A nanobody against a DUF5615 family PIN-like protein

The starting design was a 122-residue nanobody, modelled against a DUF5615 family PIN-like protein from Bacteroidota and seated on a mostly helical patch. All structures and outcomes here are computed predictions, untested by experiment.

Target: MKVVVDMCQSPLIADGLRTAGHDATHWPIIGPSNALDEEIARWAVEHDAVVPTHDLDFGDLLAASRAKGPSVIIVREEDTMPERVPGPVLQVLAQFNADLATGSLISMTSQSARVRKLPMH

Starting nanobody: QVQLAESGGGLVQAGGSLRLSCAASGRTSNIRSMGWFRQAPGKERDFVAGIVLIGGSTYYADSVKGRFTITRDNYKNTLYLQMDSLKPEDTAVYYCKGDVEEEGKGYYVDVWGQGTLVTVSS

Folding the sequences together gives this model.
Amino acid sequence: MKVVVDMCQSPLIADGLRTAGHDATHWPIIGPSNALDEEIARWAVEHDAVVPTHDLDFGDLLAASRAKGPSVIIVREEDTMPERVPGPVLQVLAQFNADLATGSLISMTSQSARVRKLPMH
Amino acid sequence: QVQLAESGGGLVQAGGSLRLSCAASGRTSNIRSMGWFRQAPGKERDFVAGIVLIGGSTYYADSVKGRFTITRDNYKNTLYLQMDSLKPEDTAVYYCKGDVEEEGKGYYVDVWGQGTLVTVSS
């Protein structure tokens, strides 16, 4: 799975996702460190990439734009330490591969994951 | 270039243990992460365990959590997989992978070992 980790997150998160064979890249390698969420989203759609983030604004972006992509994973963990983030993301990538391939917003906590098909209404 | 060589595979009874080794050689300073994958007959290659070299964070597939432990010896440039409480479904060819950063080019290349066979009999 191609994955882009935004600039507000540690590059170690991308490293962690690559341990499992995902094509994960930290955004500053691709584009400017001050890019807007819209620019990252556009790049992700163009490259069929999934966006894992703690930023609820991505969900709002998808809802407001009624976009069919990119697929987004919102990690709602209380502890956002870089070593802790890849585990839950890897589980979502494995469990929801088909949903992520066809455009979904997945929100997850320590206890559950919720899948919303894109576009949102 | 980076080369990886696995060893330690073999035949073991269910409930038994094995330790796999992966020796890394060549330009090993370029390795960002390492991991173990396995491929059972007729199946795709699946993630087993991984380690990020900076900070040493480890990640495991759910099917092996609590039974397998990934470790690394920095002095020997060797990755290990300790496999305990082995089950017949752990039978597979086990591959070592290194994720190598291309010299400032901002992208990564996978390097694979040749694999070592693990057979767990009931």
């Amino acid at each position: 799975m191609k994955v882009v980790v935004d600039m507000c997150q540690s590059p170690l998160i991308a490293d962690g996702l690559r341990t499992a064979g995902h094509d994960a890249t930290h955004w500053p390698i691709i584009g400017p460190s001050n890019a807007l969420d819209e620019e990252i989203a556009r790049w992700a759609v163009e490259h069929d990439a999934v966006v894992p983030t703690h930023d609820l604004d991505f969900g709002d972006l998808l809802a407001a734009s009624r976009a069919k992509g990119p697929s987004v994973i919102i990690v709602r963990e209380e502890d956002t330490m870089p070593e802790r983030v890849p585990g839950p993301v890897l589980q979502v990538l494995a469990q929801f591969n088909a949903d992520l391939a066809t455009g979904s917003l997945i929100s997850m906590t320590s206890q559950s994951a919720r899948v919303r098909k894109l576009p949102m209404h | 270039q980076v080369q990886l060589a696995e060893s330690g595979g073999g035949l073991v009874q269910a409930g038994g243990s094995l330790r796999l080794s992966c020796a890394a050689s060549g330009r090993t300073s370029n390795i960002r992460s390492m991991g173990w994958f396995r491929q059972a007959p007729g199946k795709e290659r699946d993630f087993v365990a991984g380690i990020v070299l900076i900070g040493g964070s480890t990640y495991y597939a759910d099917s092996v959590k609590g039974r397998f432990t990934i470790t690394r010896d920095n002095y020997k440039n060797t990755l290990y997989l300790q496999m305990d409480s082995l089950k017949p479904e752990d039978t597979a060819v086990y591959y070592c992978k290194g994720d190598v950063e291309e010299e400032g080019k901002g992208y990564y290349v996978d390097v694979w070992g040749q694999g070592t066979l693990v057979t767990v009999s009931s």

Numbering runs sequentially along each chain, not by an antibody scheme. The nanobody's framework residues F37 and F47 lay against target A20, with F47 also covering T19. In CDR1, R32 formed a salt bridge with target D15, close to the like-charged R18. In CDR2, V52, I54 and S57 met target D15, L12 and E83 respectively, while Y59 rested on target G16, P86 and L90 and hydrogen-bonded to the E83 backbone. CDR3 gathered around target R18: K97 hydrogen-bonded to its backbone, D99 paired with its charge, and Y108 leaned against it.

The first round made the replacements V100I, Y107T and Y108F, which presumably made the binder superior to the starting design. Binder positions 100 and 107 had no lasting target contact before or after. F108 stayed against target R18 and also reached I29, a hydrophobic neighbor that may suit a ring without a hydroxyl, though its contribution was not isolated. All three replacements were carried forward.

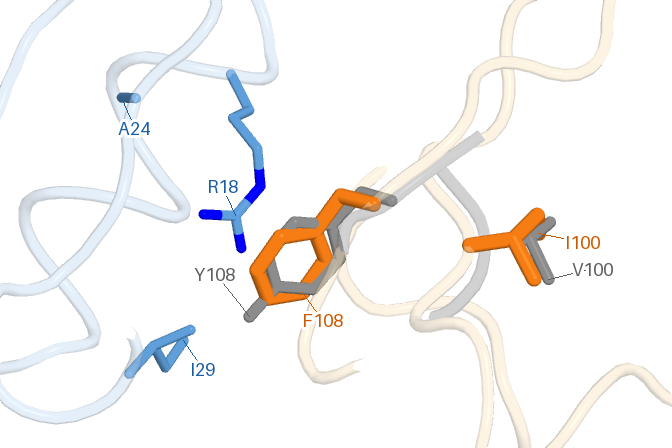
Y108F and V100I near target R18, A24 and I29, with old side chains gray, new ones orange and target residues blue. Here and below, any dashes link polar atoms that lie close in one sampled model; the description keeps to bonds found in a majority of the models.

Round two compared R32Q, S57T, Y59W and D99M with the best design so far, and predicted binding was far worse. The model could not place the variant reliably. Binder R32 and D99 had supplied salt bridges to target D15 and R18, which neutral side chains cannot make, and tryptophan may have crowded the tyrosine's site. The set was discarded.

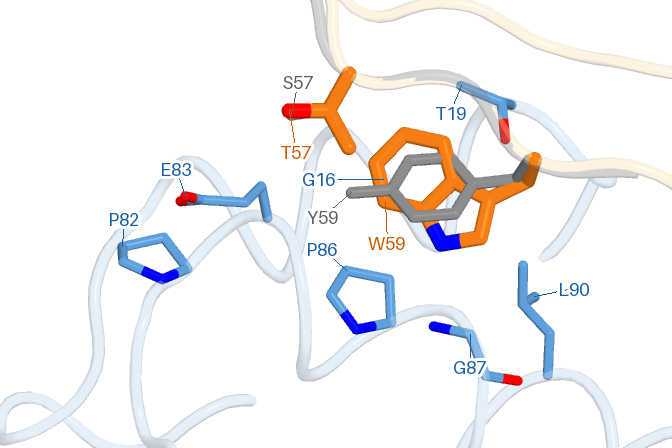
Y59W and S57T overlaid on the earlier pose, near target G16, E83, P86 and L90.

Carrying G50V, S57V, D99Y and F108Y, the binder of round three was expected to attach far less firmly, and was dropped. No dependable pose emerged. D99Y removed the charge facing target R18, while G50V added bulk where glycine had grazed target T19; either could have contributed.

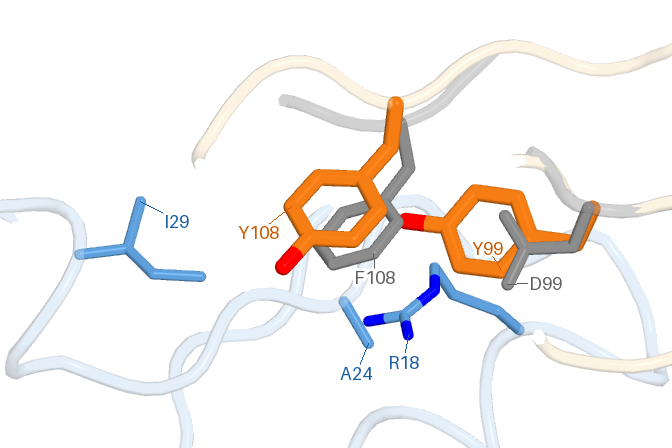
D99Y and F108Y overlaid on the earlier pose, near target R18, A24 and I29.

According to the structural model, round four's M34Q, V52I, S57T and Y59N greatly decreased binding. The variant's placement was uncertain, and it was not kept. Asparagine at binder position 59 lacks the broad ring that had covered target G16, P86 and L90, a plausible cost, although the other replacements also altered residues touching the target.

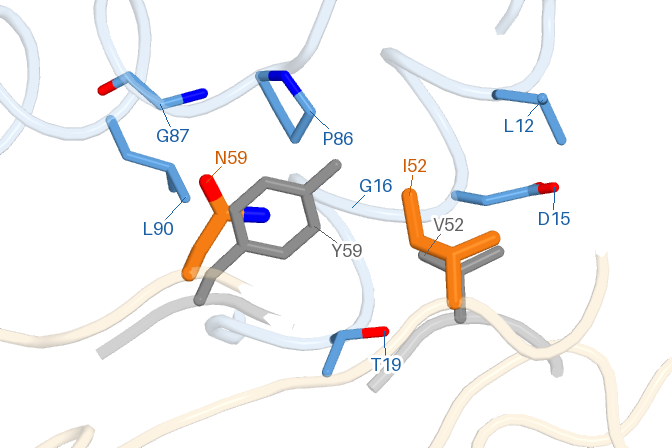
Y59N and V52I near target L12, D15, G16, P86 and L90.

Predicted affinity after S57G, E102P and F108Y, in round five, stood about level with that of the best design so far, which was retained. Binder G57 only brushed target E83, where serine had packed, and position 102 remained free of steady contact. Y108 kept target R18 but lost I29. Unless the effects cancelled, neither weakened contact mattered much.

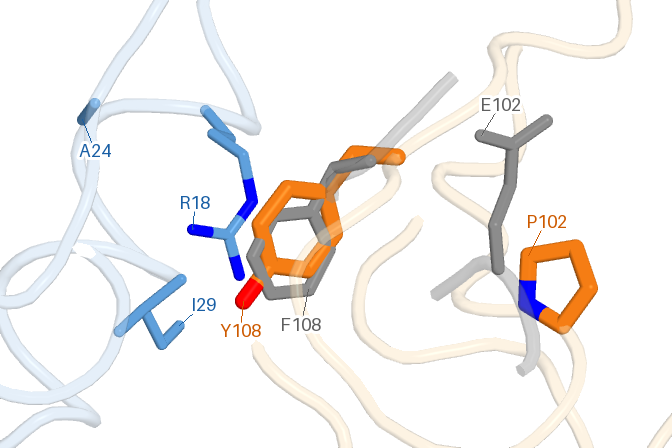
F108Y and E102P with target R18, A24 and I29.

Round six introduced R32E, S33G, Y59I and F108L, presumably leaving the binder far inferior to the best design so far. It had no convincing pose and was set aside. A negative charge at binder position 32 could repel target D15, which the arginine had attracted, and the aromatic rings at 59 and 108 were both gone.

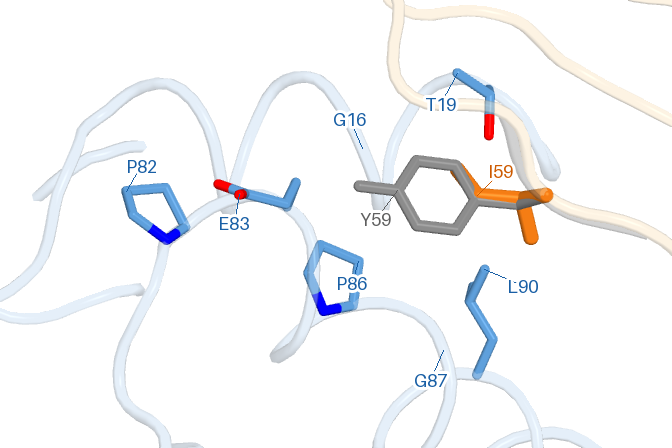
Y59I overlaid on the earlier pose, near target G16, E83, P86 and L90.

The R32I, G50E and F108Y variant of round seven was judged far worse in predicted binding, and was rejected. Its position on the target was unresolved. Since F108Y had appeared without net harm in round five, the likelier causes were the loss of the salt bridge to target D15 or a bulky, charged glutamate beside target T19.

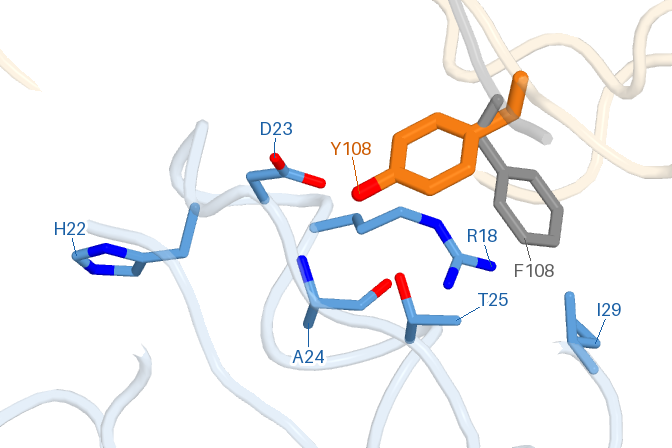
F108Y overlaid on the earlier pose, near target R18, A24 and I29.

With I51G, V52L and Y59S in round eight, the binder was predicted to hold the target far less firmly. The model found no trustworthy arrangement, and none of the three was kept. Serine retains a hydroxyl but cannot reproduce tyrosine's reach or flat surface. Glycine at binder position 51 may also have loosened the base of CDR2.

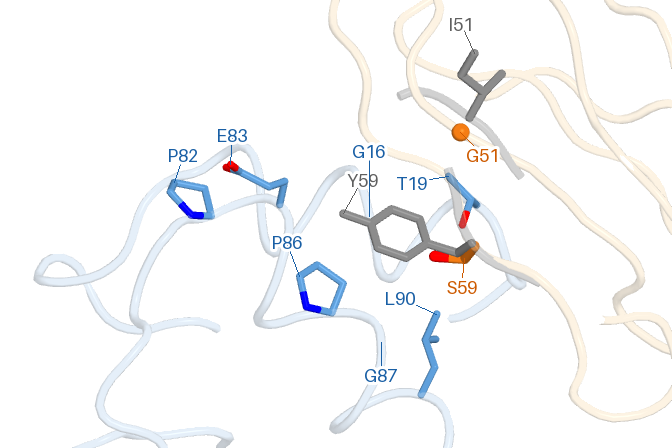
Y59S and I51G overlaid on the earlier pose, near target G16, E83, P86 and L90.

Round nine combined I54R, S57G, E101D and E103D, which increased binding according to the model. Binder R54 and G57 only skimmed target L12 and E83, where their predecessors had packed, and neither aspartate made a lasting contact. These contacts did not explain the gain. All four replacements entered the new best design so far, in which Y59 also lay against target E83 and G87, R32 had lost its salt bridge, and F108 no longer packed against target I29.

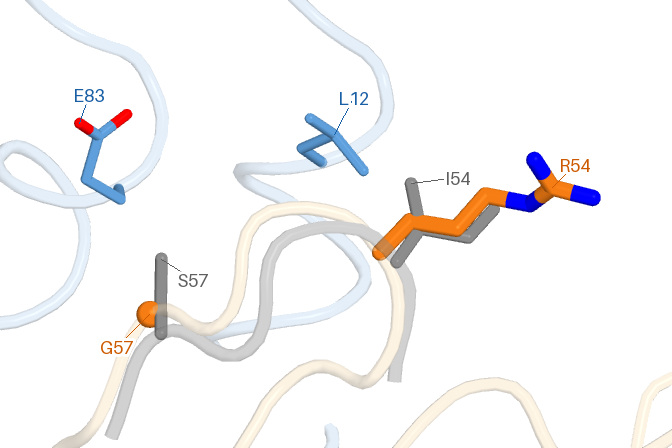
I54R and S57G with target L12 and E83.

After round ten's R32D, S33R, G57A and Y59G, computed affinity stood far below that of the best design so far. The variant could not be positioned with confidence and was discarded. Binder positions 32, 33 and 57 had touched the target only lightly, so stripping away the Y59 side chain was the most conspicuous loss, though not a proven cause.

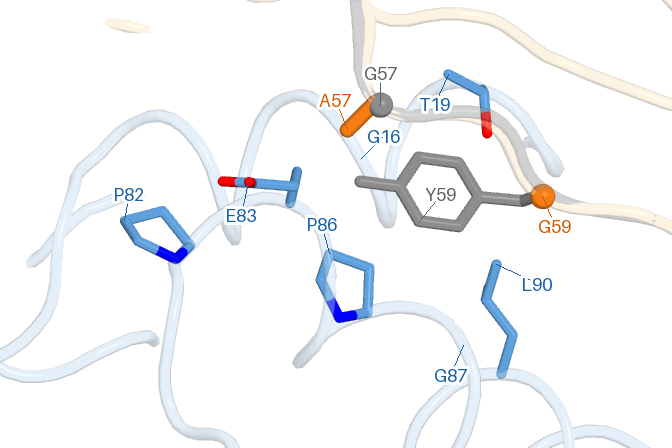
Y59G and G57A overlaid on the earlier pose, near target G16, E83, P86, G87 and L90.

In round eleven, S33Y, Y59L and F108M presumably made the binder far inferior, and they were not adopted. The nanobody took up a different pose. Its Y33, replacing a serine that had grazed target D15, R18 and T19, hydrogen-bonded to target H26 and lay against H26, P28 and I29. Binder M108 met target P28 and made a backbone hydrogen bond to the target's S33, while L59 merely brushed target T25, I29 and I30. The new contacts apparently did not compensate for the original ones.

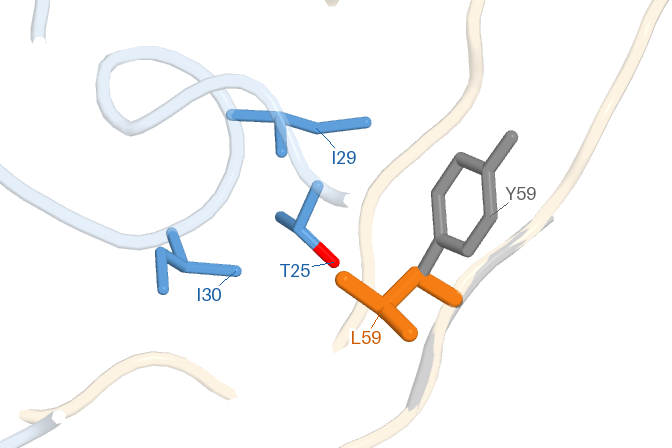
Y59L near target T25, I29 and I30, with the old binder overlaid on the new pose.

Round twelve tested M34L, D99Y and F108Q; modelled binding was judged far worse, and the set was dropped. Binder L34, like methionine, only grazed target T19. Y99 still lay against target R18 but formed no salt bridge, and Q108 touched and hydrogen-bonded to the same arginine. Elsewhere, binder S33 gained a hydrogen bond to target T19 and F37 reached target G21, while Y59 lost target E83 and G87. This suggested that neutral contacts with the arginine were a poor substitute for charge pairing.

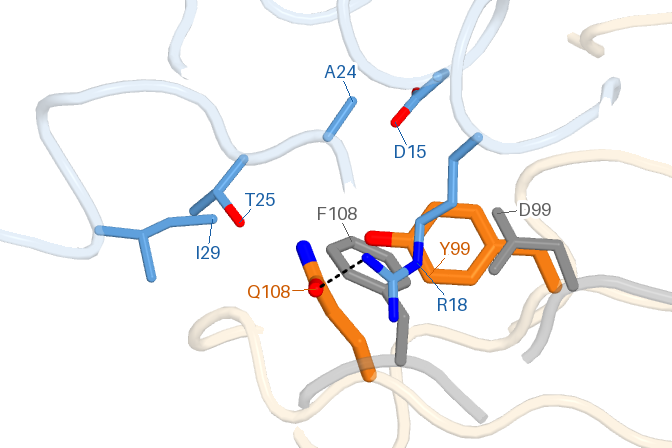
F108Q and D99Y with target D15, R18 and I29.

Carrying R54I, D101E and K105R, the binder of round thirteen was expected to attach far less firmly, and was not retained. Its I54 regained packing against target L12, position 101 still had no steady contact, and R105 lost lysine's faint touch on target I29. So large a drop was not evident from the contacts. Two replacements reversed part of round nine, hinting that R54 or D101 helped, but K105R could also have been responsible.

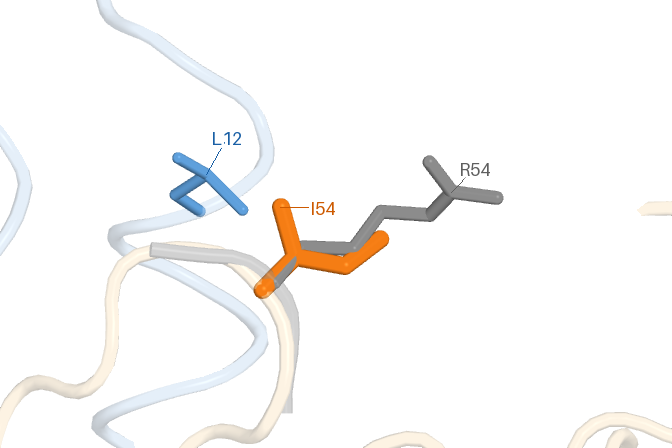
R54I with target L12.

The model indicated that round fourteen's G50D, R54L, K97I and G106A greatly decreased binding. No reliable pose was found, and the set was rejected. Isoleucine cannot make the side-chain hydrogen bond that binder K97 had offered the backbone of target R18, and aspartate at 50 brought charge and bulk next to target T19.

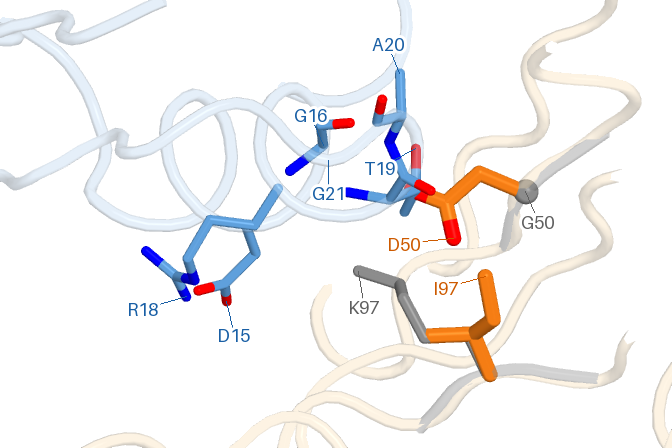
K97I and G50D overlaid on the earlier pose, near target R18, T19 and A20.

Predicted affinity after I51L, V52G and D99L, in round fifteen, fell far below that of the best design so far, which stayed in place. The pose was again uncertain. Glycine removed the valine side chain that had met target D15, and leucine, though similar to aspartate in shape, offered target R18 no opposite charge.

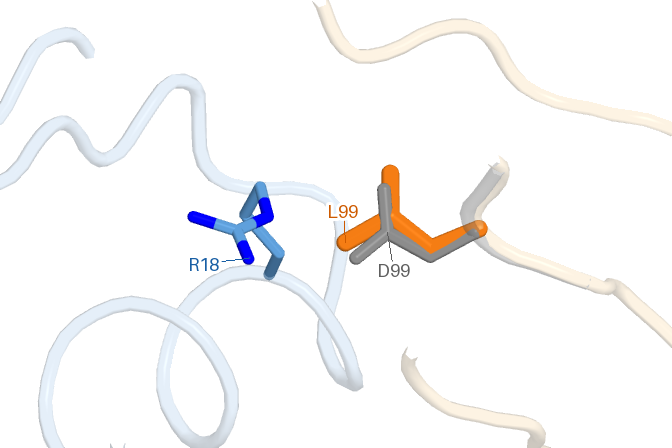
D99L overlaid on the earlier pose, beside target R18.

Round sixteen's G50N, K97Q and D99E presumably yielded a far poorer binder, which lacked a credible pose and was discarded. Glutamate preserved the negative charge at binder position 99, so charge alone did not secure this combination. Its extra length, the shorter reach of glutamine at 97, or crowding at 50 could each have been at fault.

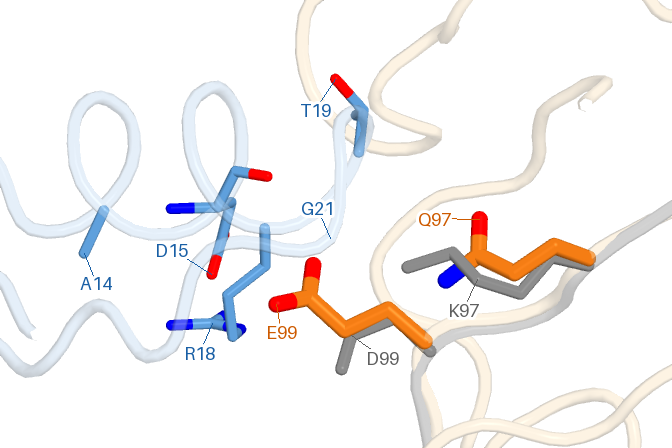
D99E and K97Q overlaid on the earlier pose, near target D15, R18 and T19.

The I51T, D99Q and F108L variant of round seventeen was judged far worse in computed binding, and was left behind. It too had no dependable placement. Target R18 stood to lose both its acidic partner and its aromatic neighbor, while threonine altered a binder position that had only brushed target T19.

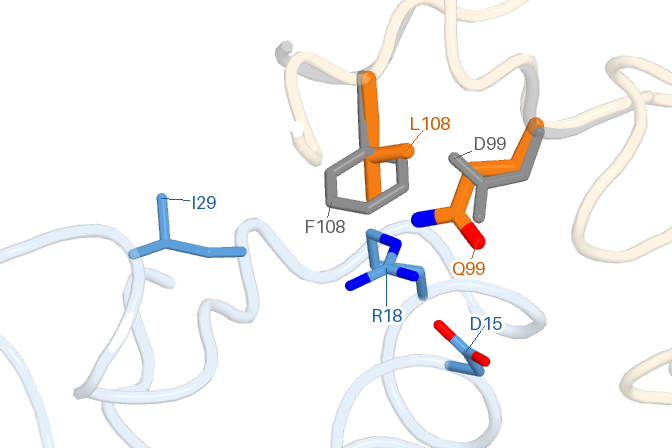
D99Q and F108L overlaid on the earlier pose, near target D15, R18 and I29.

The best design overall came from round nine and carried I54R, S57G, V100I, E101D, E103D, Y107T and Y108F. It was predicted to bind far better than the starting design, with moderate confidence in the modelled interface.

Final nanobody: QVQLAESGGGLVQAGGSLRLSCAASGRTSNIRSMGWFRQAPGKERDFVAGIVLRGGGTYYADSVKGRFTITRDNYKNTLYLQMDSLKPEDTAVYYCKGDIDEDGKGTFVDVWGQGTLVTVSS

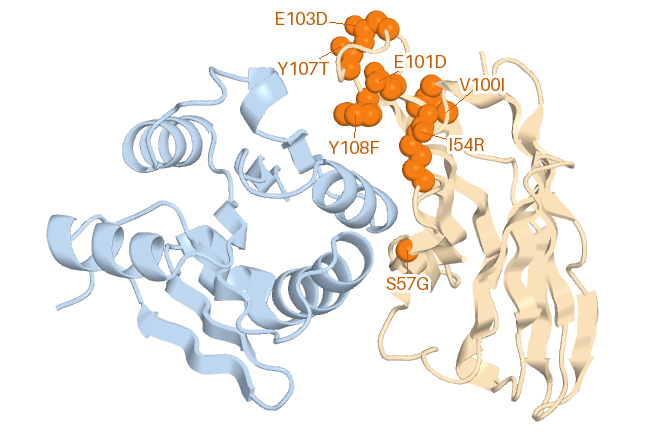
The whole final complex, with the target pale blue, the binder pale orange and side chains that differ from the start as orange spheres.

The predictions favor a binder that surrounds target R18 with a short acidic side chain at 99, a lysine at 97 to reach the backbone, and an aromatic ring at 108, preferably phenylalanine. They favor tyrosine at binder position 59, spanning target G16, E83, P86, G87 and L90 and hydrogen-bonding to the E83 backbone. The binder's F37 and F47 supply hydrophobic cover for the target's T19 and A20 patch, though they were never varied, and its compact V52 meets target D15. Close packing against target L12 appeared dispensable.

The predictions argue against adding a side chain at binder G50 or replacing Y59, K97 or D99, and variants altering R32, I51 or V52 also fared badly. Because replacements always came in groups, these preferences are inferences, best supported at Y59 and D99, where varied chemistries repeatedly accompanied large predicted losses.